# Side-chain changes in a nanobody against a Sistotremastrum DRBM protein

The target was the DRBM domain-containing protein from Sistotremastrum, possibly a single domain of it.

Target sequence: MDRLKTAIKEYTFSTSRNYLDQVNELAQQKQIDLTWGESRNGPNHDVVWQAWPIVAGKAYPDYNRAGKNIQEAKRNSAQEMISIQGTETK

Starting nanobody, numbered sequentially rather than by an antibody scheme: EVQLVESGGGLVQPGGSLRLSCAASGGIDRYFPLGWFRQAPGKEREFVAAIIMGSDGTAYADSVKGRFTISADNSKNTAYLQMNSLKPEDTAVYYCAKDWSPTSKDWGQGTLVTVSS

Predicted structure:
């Protein structure tokens, strides 16, 4: 997590692209193992998803966020990672 | 660190209503998940309802849909579960949770709801 936090602080995020894609690309560029935990509740037609980062095999539930689909949940989690680590320019 | 405290359980007659509260001790970030689960004696814990804080996103188990309503008051960092048309099968300990992964959740004491004549 510390290497990823440093990379996020130094990176200039674009507001024209979703932050999930940018965080995933940044982790790849820095050779940081980043994957995403996923969980859902509710029937298939009425569901809330959760997502959280897994960095080098360790889950970080402080960044657990929700959405009505898994991509939305991951985007919200990634946006929280960016907001906590540093100033974002929009 | 956010801590959650459940309250509002009690004894109620079939057809009655109760409102459960889930109060957070810290600030709640946008898109923060809160969920209600319940467990009757001898049964598995089951999902009841969830809300995405700071948005209108909700989900309900089929067994409670139309009878229970989850809502939030962001100014009080509190989620509510309004339970109407209660049935004996709704009798359970009700838990509020922010992380509902089976292996990482700390489940509190919960609040008991008993629906009985």
């Amino acid at each position: 997590m510390d290497r990823l936090k440093t990379a996020i602080k130094e990176y200039t995020f674009s507001t024209s692209r979703n932050y999930l894609d940018q965080v995933n690309e940044l982790a790849q560029q820095k050779q940081i193992d980043l994957t995403w935990g996923e969980s859902r509740n509710g029937p298939n037609h009425d569901v809330v998803w959760q997502a959280w980062p897994i960095v080098a095999g360790k889950a970080y539930p402080d960044y657990n966020r929700a959405g009505k689909n898994i991509q939305e949940a991951k985007r919200n989690s990634a946006q929280e990672m960016i907001s906590i680590q540093g100033t974002e320019t929009k | 660190e956010v801590q959650l405290v459940e309250s509002g359980g009690g004894l109620v007659q079939p057809g009655g209503s109760l409102r459960l509260s889930c109060a957070a001790s810290g600030g709640i970030d946008r898109y923060f998940p809160l969920g209600w689960f319940r467990q009757a004696p001898g049964k598995e814990r089951e999902f009841v309802a969830a809300i995405i804080m700071g948005s209108d996103g909700t989900a309900y188990a089929d067994s409670v849909k139309g009878r229970f309503t989850i809502s939030a008051d962001n100014s009080k960092n509190t989620a509510y579960l309004q339970m109407n048309s209660l049935k004996p099968e709704d009798t359970a300990v009700y838990y509020c949770a922010k992380d509902w992964s089976p292996t990482s959740k700390d489940w509190g004491q919960g609040t008991l709801v008993t629906v009985s004549s």

All structures and effects on binding described here were predicted by computation, and none was measured.

## Step 1: Pro33 to Ile, Asp99 to Asn and Thr103 to Tyr

The predicted effect of changing the binder's Pro33 to Ile, Asp99 to Asn and Thr103 to Tyr was positive. In CDR1, the proline had rested on target Ala66, whereas the branched isoleucine reached Val48 and Gln50 on a target strand. In CDR3, Asp99 had only grazed the target, but Asn99 settled against target Asn64 and hydrogen-bonded with it through backbone atoms. Tyr103 lay against target Trp52, Ala59 and Pro61, where threonine had found no lasting partner.

The binder also gained a salt bridge from Asp56 to target Lys68 and a hydrogen bond from Trp100 to target Asn41, while losing some packing elsewhere. No single change could be credited, and all three were carried forward.

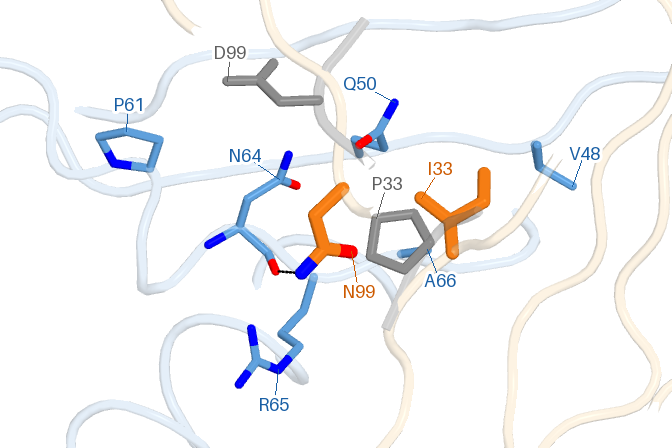
Pro33 to Ile and Asp99 to Asn near target Val48, Gln50, Asn64 and Ala66, with old side chains in gray, new ones in orange and target residues in blue. Only one of the repeated predictions is pictured each time, with dashes for its possible hydrogen bonds; the description keeps to bonds found in a majority of the models.

## Step 2: Ile52 to Glu

With Ile52 changed to Glu, the complex was predicted to form far less readily than with the running best. This CDR2 isoleucine had covered target Val48, Ala66, Gly67 and Lys68, and the variant could not be placed reliably on the target. Putting a carboxylate against that largely nonpolar patch was probably costly, even with a lysine nearby.

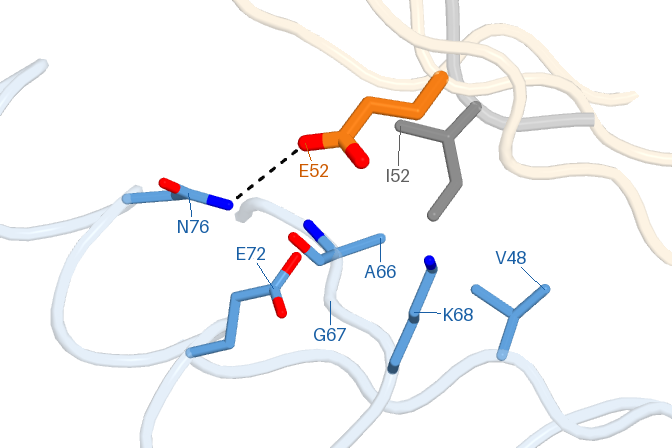
Ile52 to Glu, with target Val48, Ala66, Gly67 and Lys68.

## Step 3: Ile52 to Phe

Binding-wise, the Ile52 to Phe variant was predicted to be severely impaired. Again no trustworthy binding arrangement emerged. Since phenylalanine is also hydrophobic, the patch around target Val48 and Gly67 seemed to need the right size and shape as well, and Ile52 stayed.

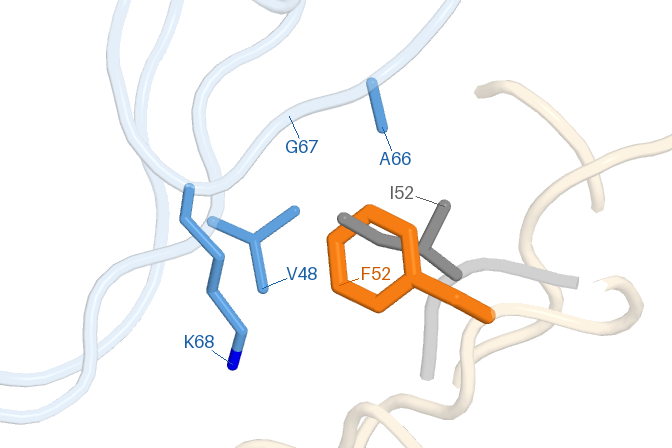
Ile52 to Phe, with target Val48, Ala66, Gly67 and Lys68.

## Step 4: Asn99 to Asp and Ser101 to Thr

Modelled binding after Asn99 to Asp and Ser101 to Thr was on par with that of the running best. Aspartate gave up the hydrogen bonding to target Asn64, while threonine kept serine's contact with target Trp52 and added one with Asn64. In CDR1, Asp29 lost its salt bridge to target Arg65, and Ile28 met that arginine instead. Gains and losses may have cancelled, and neither change was kept.

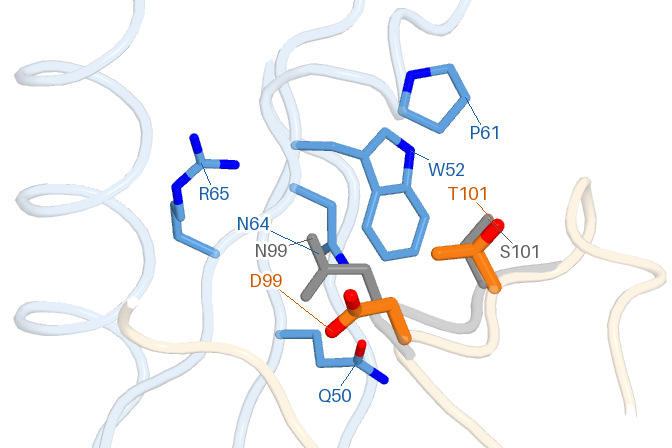
Asn99 to Asp and Ser101 to Thr, with target Gln50, Trp52 and Asn64.

## Step 5: Trp100 to Phe

Trp100 to Phe in the binder's CDR3 was expected to leave affinity about intact. Phenylalanine still leaned on target Asn41, but lacked tryptophan's hydrogen bond to it and the backbone hydrogen bond to target Gln50. An aromatic ring against Asn41 apparently supplied much of what mattered here. The running best retained Trp100.

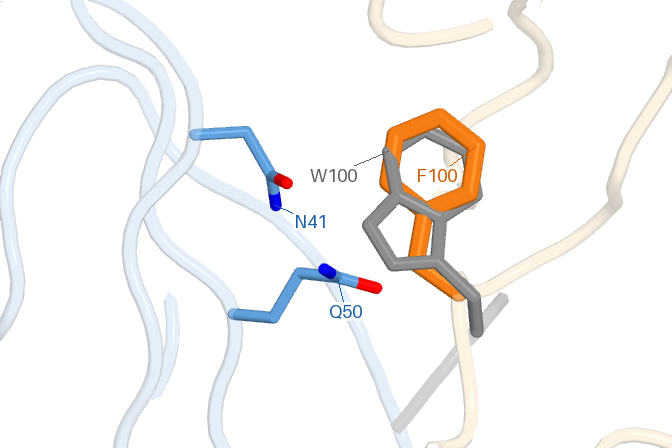
Trp100 to Phe, with target Asn41 and Gln50.

## Step 6: Tyr31 to Phe and Ser101 to Ala

The computed effect of Tyr31 to Phe with Ser101 to Ala was positive. Phe31 preserved tyrosine's main-chain hydrogen bond with target Ala66 and its contact with Asn76 on a target helix, so the hydroxyl looked dispensable. Ser101 had touched only target Trp52, whereas Ala101 nestled against both Trp52 and Gln50 and made backbone hydrogen bonds to Gln50 and Asn64.

The smaller side chain may have let CDR3 sit closer, although the two changes were not tested apart. Both were carried forward, even though the binder's Tyr103 had left target Trp52 and Ala59.

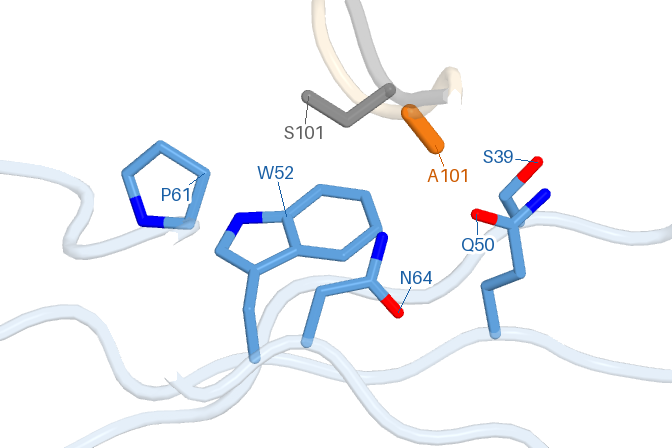
Ser101 to Ala, with target Gln50, Trp52 and Asn64.

## Step 7: Asp29 to Glu

With Asp29 changed to Glu, the complex was predicted to form more readily. Both acids made a salt bridge from CDR1 to target Arg65, so the contacts did not explain the difference. Glu29 joined the running best.

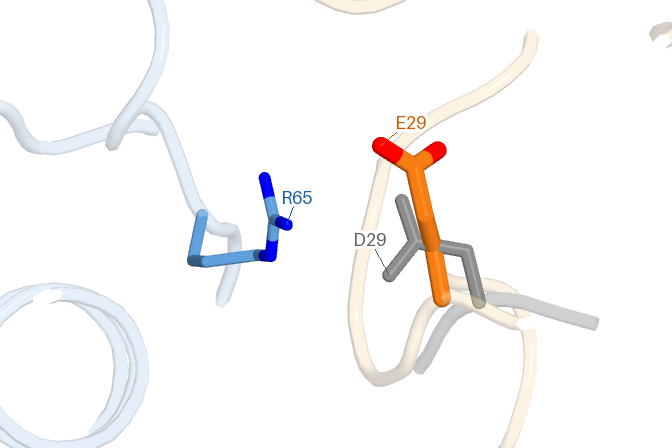
Asp29 to Glu, with target Arg65.

## Step 8: Glu29 to Val

Binding-wise, the Glu29 to Val variant was predicted to be improved. Valine had no persistent partner on the target, and both the salt bridge and a backbone hydrogen bond from binder Arg30 to target Arg65 disappeared. In exchange, the binder's Phe31 and Phe32 closed against Arg65, and Ile33 reached target Asn41.

The benefit was probably indirect, with CDR1 settling so that its rings could lie along the arginine. An exposed salt bridge competes with water and can be worth less than such packing. Val29 was carried forward.

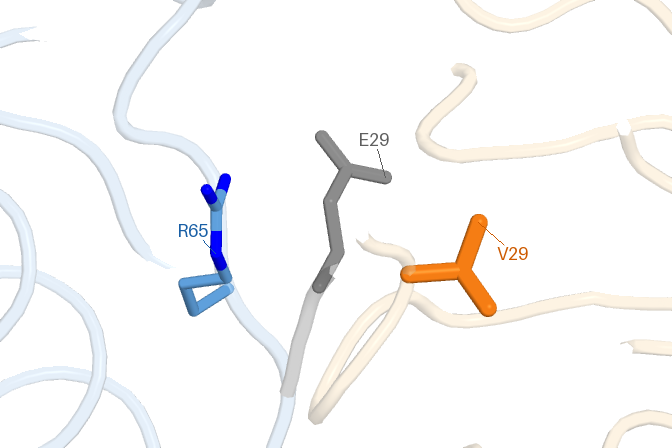
Glu29 to Val, with target Arg65.

## Step 9: Trp100 to Tyr

Modelled binding after Trp100 to Tyr was worse than that of the running best. Tyrosine reproduced tryptophan's contacts with target Asn41 and Gln50, hydrogen bonds included, so the local contacts did not account for the drop. Binder Asn99 even gained a backbone hydrogen bond to target Asn64. The cost may have come from looser packing nearby, as Ile33 left target Val48 and Pro102 left target Pro61.

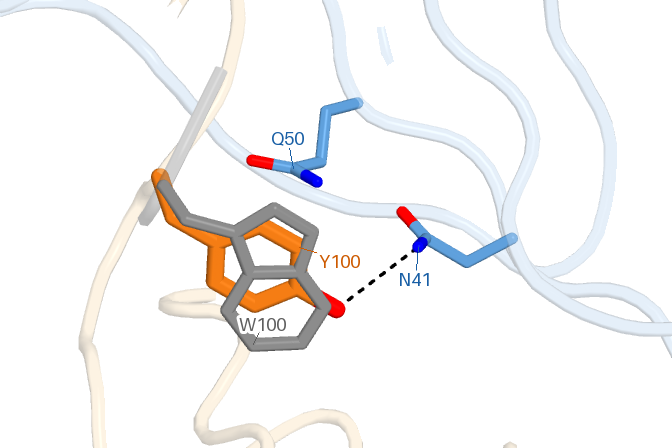
Trp100 to Tyr, with target Asn41 and Gln50.

## Step 10: Ile33 to Thr

Ile33 to Thr in the binder was expected to lower affinity. Isoleucine had spanned target Asn41, Val48 and Gln50, but the shorter, more polar threonine reached only Gln50. Binder Asn99 also lost its hydrogen bond to the backbone of target Asn64. Isoleucine's extra nonpolar bulk seemed to be filling useful space, and it stayed.

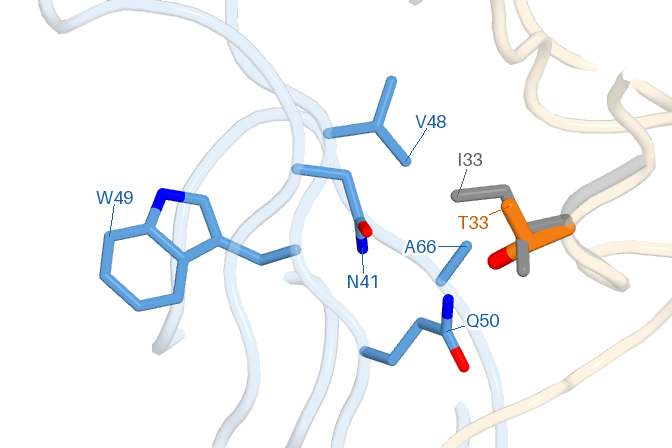
Ile33 to Thr, with target Asn41, Val48 and Gln50.

## Step 11: Ala59 to Phe

The predicted effect of Ala59 to Phe, in the binder's CDR2, was strongly negative. The ring met the same target residues as the methyl group had: Asp46, Val47 and Val48. Around it, binder Ile52 lost target Lys68, Asp62 lost Pro43 and Ile33 lost Asn41. New contacts from CDR1, including a salt bridge from Arg30 to target Glu80, did not compensate. The ring probably wedged apart surfaces that alanine had allowed to meet.

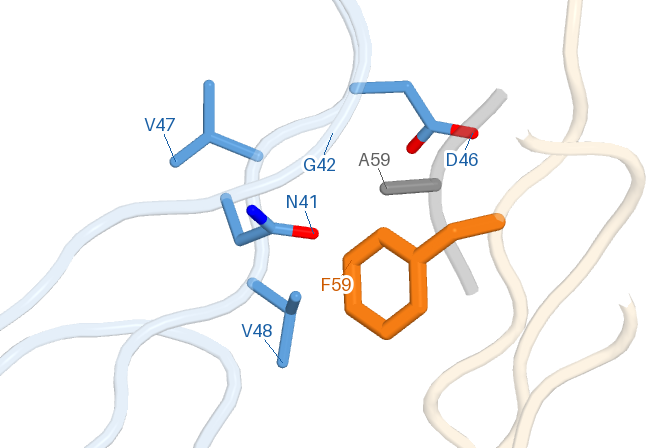
Ala59 to Phe, with target Asp46, Val47 and Val48.

## Step 12: Ala101 to Tyr

With Ala101 changed to Tyr, the complex was predicted to form less readily. Tyrosine still touched target Trp52, but alanine's packing against Gln50 and its backbone hydrogen bonds to Gln50 and Asn64 were gone. The large ring likely held the CDR3 main chain away from the target, and Ala101 remained.

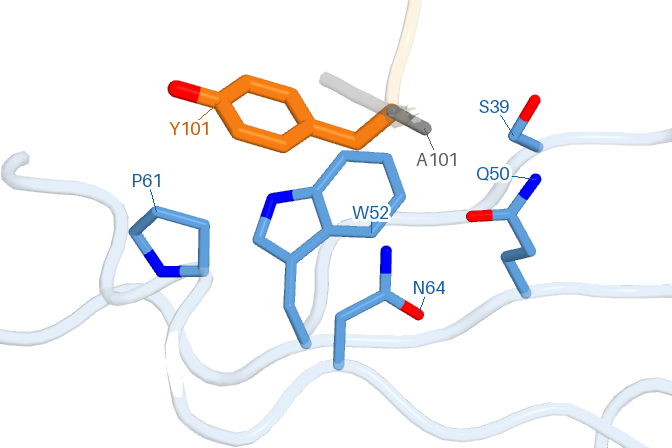
Ala101 to Tyr, with target Gln50, Trp52 and Asn64.

## Step 13: Phe32 to Glu, Ala50 to Leu and Ala59 to Arg

Binding-wise, the variant with Phe32 to Glu, Ala50 to Leu and Ala59 to Arg was predicted to be severely impaired. Each new side chain looked productive. Glu32 added a salt bridge to target Arg65, Leu50 reached target Asn41 and Val48 where alanine had hardly made contact, and Arg59 formed a salt bridge with target Asp46.

However, binder Ile33 lost target Asn41 and Val48, and Ile52 lost Gly67. Crowding near Val48 was a plausible cause, though the three changes could not be separated. None was kept.

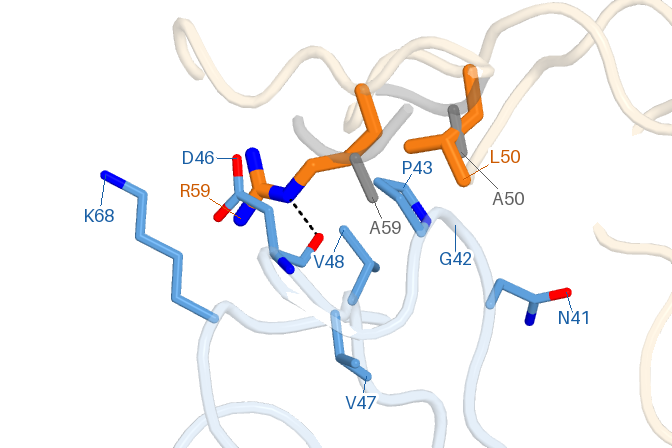
Ala59 to Arg and Ala50 to Leu, with target Asn41, Pro43, Asp46 and Val48.

## Step 14: Tyr103 to Asp

Modelled binding after Tyr103 to Asp matched that of the running best. By now this CDR3 tyrosine only brushed target Pro61, and aspartate made no lasting contact. Although binder Pro102 also slipped off Pro61, position 103 appeared peripheral. Tyr103 stayed.

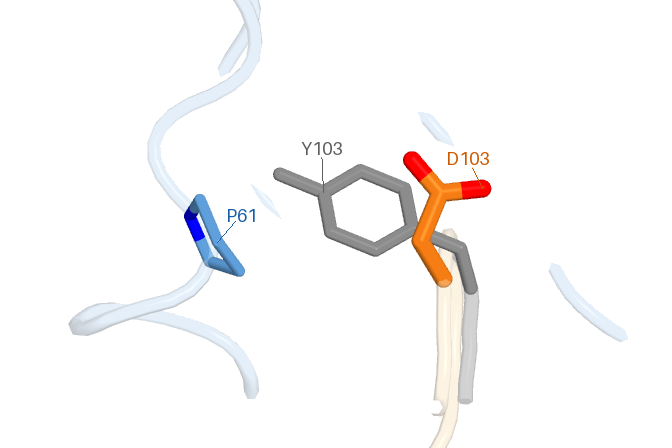
Tyr103 to Asp, with target Pro61.

## Step 15: Ala59 to Leu and Tyr103 to Phe

Ala59 to Leu with Tyr103 to Phe was expected to lower affinity sharply. Leucine lost alanine's contact with target Val47 and extended toward Asn41 and Gly42. Binder Ile33 and Phe47 lost their respective contacts with those two residues, and framework Tyr60 lost its backbone hydrogen bond to target Asp46. Phe103 did not engage the target. Given the tolerance just seen at 103, leucine was the likelier cause, and the pair was dropped.

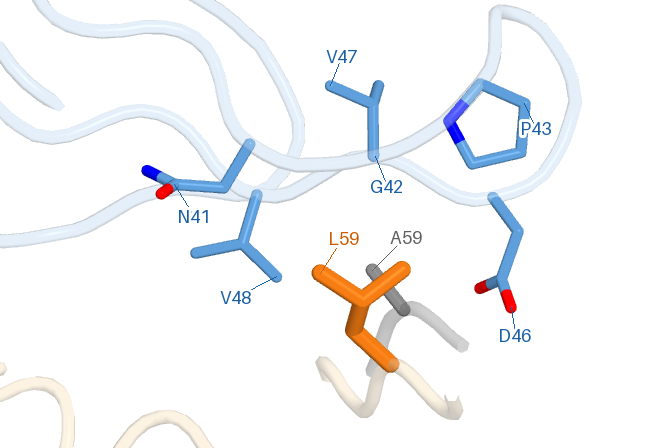
Ala59 to Leu, with target Asn41, Gly42, Asp46, Val47 and Val48.

## Step 16: Gly57 to Phe, Ala59 to Leu and Asn99 to Ser

The computed effect of Gly57 to Phe, Ala59 to Leu and Asn99 to Ser was strongly negative. In CDR2, Phe57 lay on target Val48 and Lys68, which glycine had scarcely reached, while Leu59 again missed Val47. Ser99 lost asparagine's hydrogen bond to target Asn64. The binder moved on the target, with Ile52 leaving Lys68 and framework Phe47 trading Gly42 for Pro43. The blame could not be divided, but every variant with a larger residue at 59 had now fared far worse.

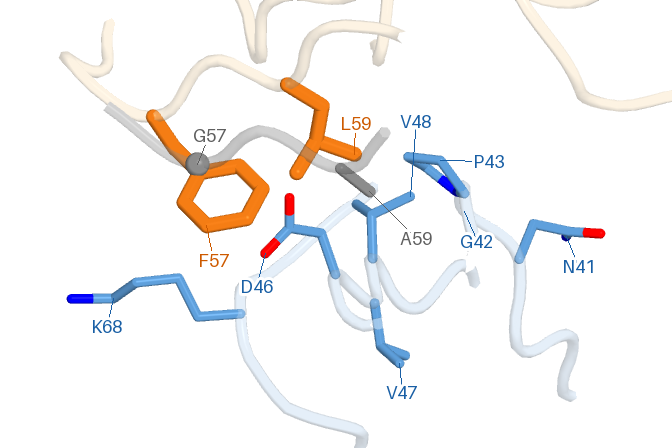
Ala59 to Leu and Gly57 to Phe, with target Asp46, Val47, Val48 and Lys68.

## Step 17: Asn99 to Leu

With Asn99 changed to Leu, the complex was predicted to form far less readily. Leucine cannot hydrogen-bond through its side chain, and it abandoned target Asn64 for Asn41. Binder Trp100 lost its hold on Asn41 and Gln50, making a backbone hydrogen bond to Asn64 instead. Since the Asp99 variant in step 4 had fared acceptably without bonding to Asn64, this rearrangement of CDR3 probably mattered more than the missing bond. Asn99 stayed.

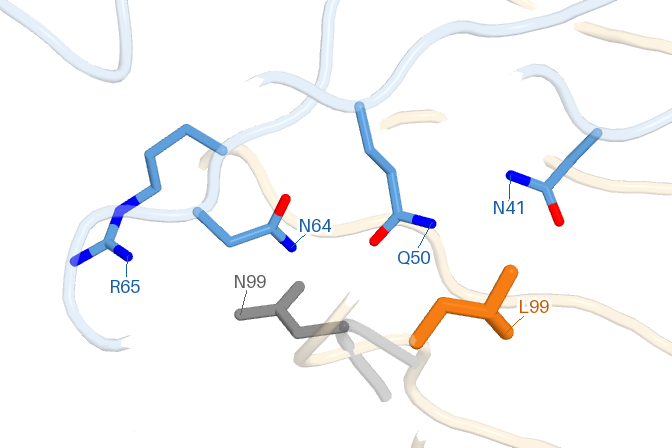
Asn99 to Leu, with target Asn41, Gln50 and Asn64.

## Step 18: Ile33 to Tyr and Tyr103 to Phe

Binding-wise, the variant with Ile33 to Tyr and Tyr103 to Phe was predicted to be severely impaired. Tyr33 kept isoleucine's partners, added target Ala66 and hydrogen-bonded to Asn41, while Phe103 touched target Trp52. Meanwhile binder Trp100 lost its own hydrogen bond to Asn41, and Asn99 came away from target Asn64. The bulky Tyr33 may have competed with CDR3 for room, although it was not tested alone. Neither change was kept.

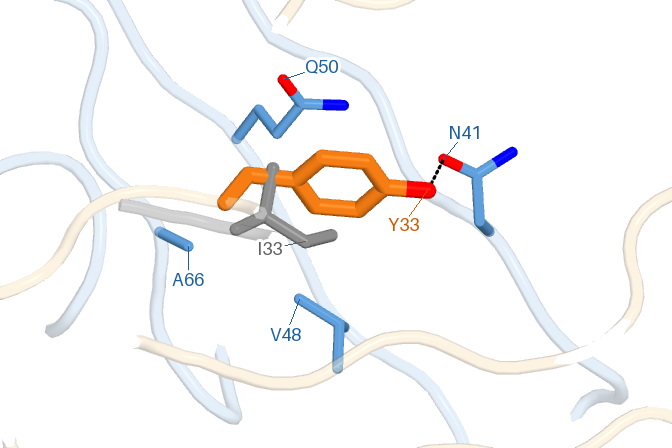
Ile33 to Tyr, with target Asn41, Val48, Gln50 and Ala66.

## The final design

The best design overall came from step 8 and carried Asp29 to Val, Tyr31 to Phe, Pro33 to Ile, Asp99 to Asn, Ser101 to Ala and Thr103 to Tyr. Its interface was modelled with confidence, and its predicted binding was far better than that of the starting nanobody.

Final sequence: EVQLVESGGGLVQPGGSLRLSCAASGGIVRFFILGWFRQAPGKEREFVAAIIMGSDGTAYADSVKGRFTISADNSKNTAYLQMNSLKPEDTAVYYCAKNWAPYSKDWGQGTLVTVSS

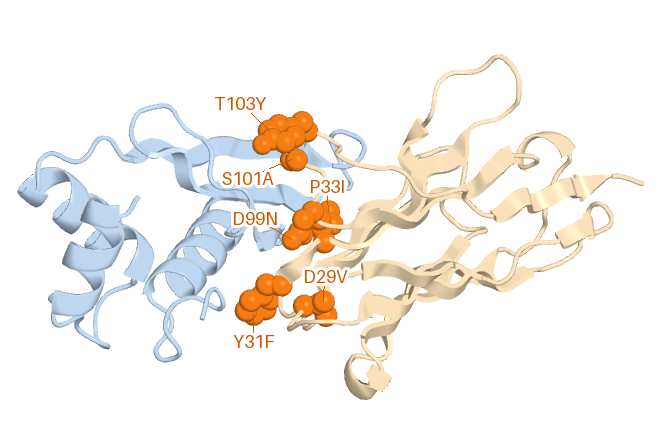
The whole final complex, with the target in pale blue, the binder in pale orange and side chains that differ from the start as orange spheres.

## What this target wants from a binder

The predictions favored a close fit around target Val48, with medium-sized, branched hydrophobic side chains at binder positions 33 and 52 and a small one at 59. Isoleucine at 33 and 52 and alanine at 59 did best. In CDR3, they favored a compact polar residue such as Asn99 beside target Asn64, Trp or Phe at 100 against Asn41, and a small residue such as Ala101, whose backbone could reach Gln50 and Asn64. Position 103 appeared permissive.

At target Arg65, the preferred design used the rings of binder Phe31 and Phe32, with valine rather than an acid at 29. It also retained salt bridges from binder Asp56 to target Lys68 and from framework Lys65 to target Asp46, along with framework contacts from Phe47, Tyr60 and Asp62, none of which was changed directly.

The predictions argued against Glu or Phe at 52, Thr and probably Tyr at 33, anything bulky at 59, Leu at 99, and Tyr at 100 or 101. Above all, they disfavored larger side chains that gained contacts of their own while displacing their neighbours from the target.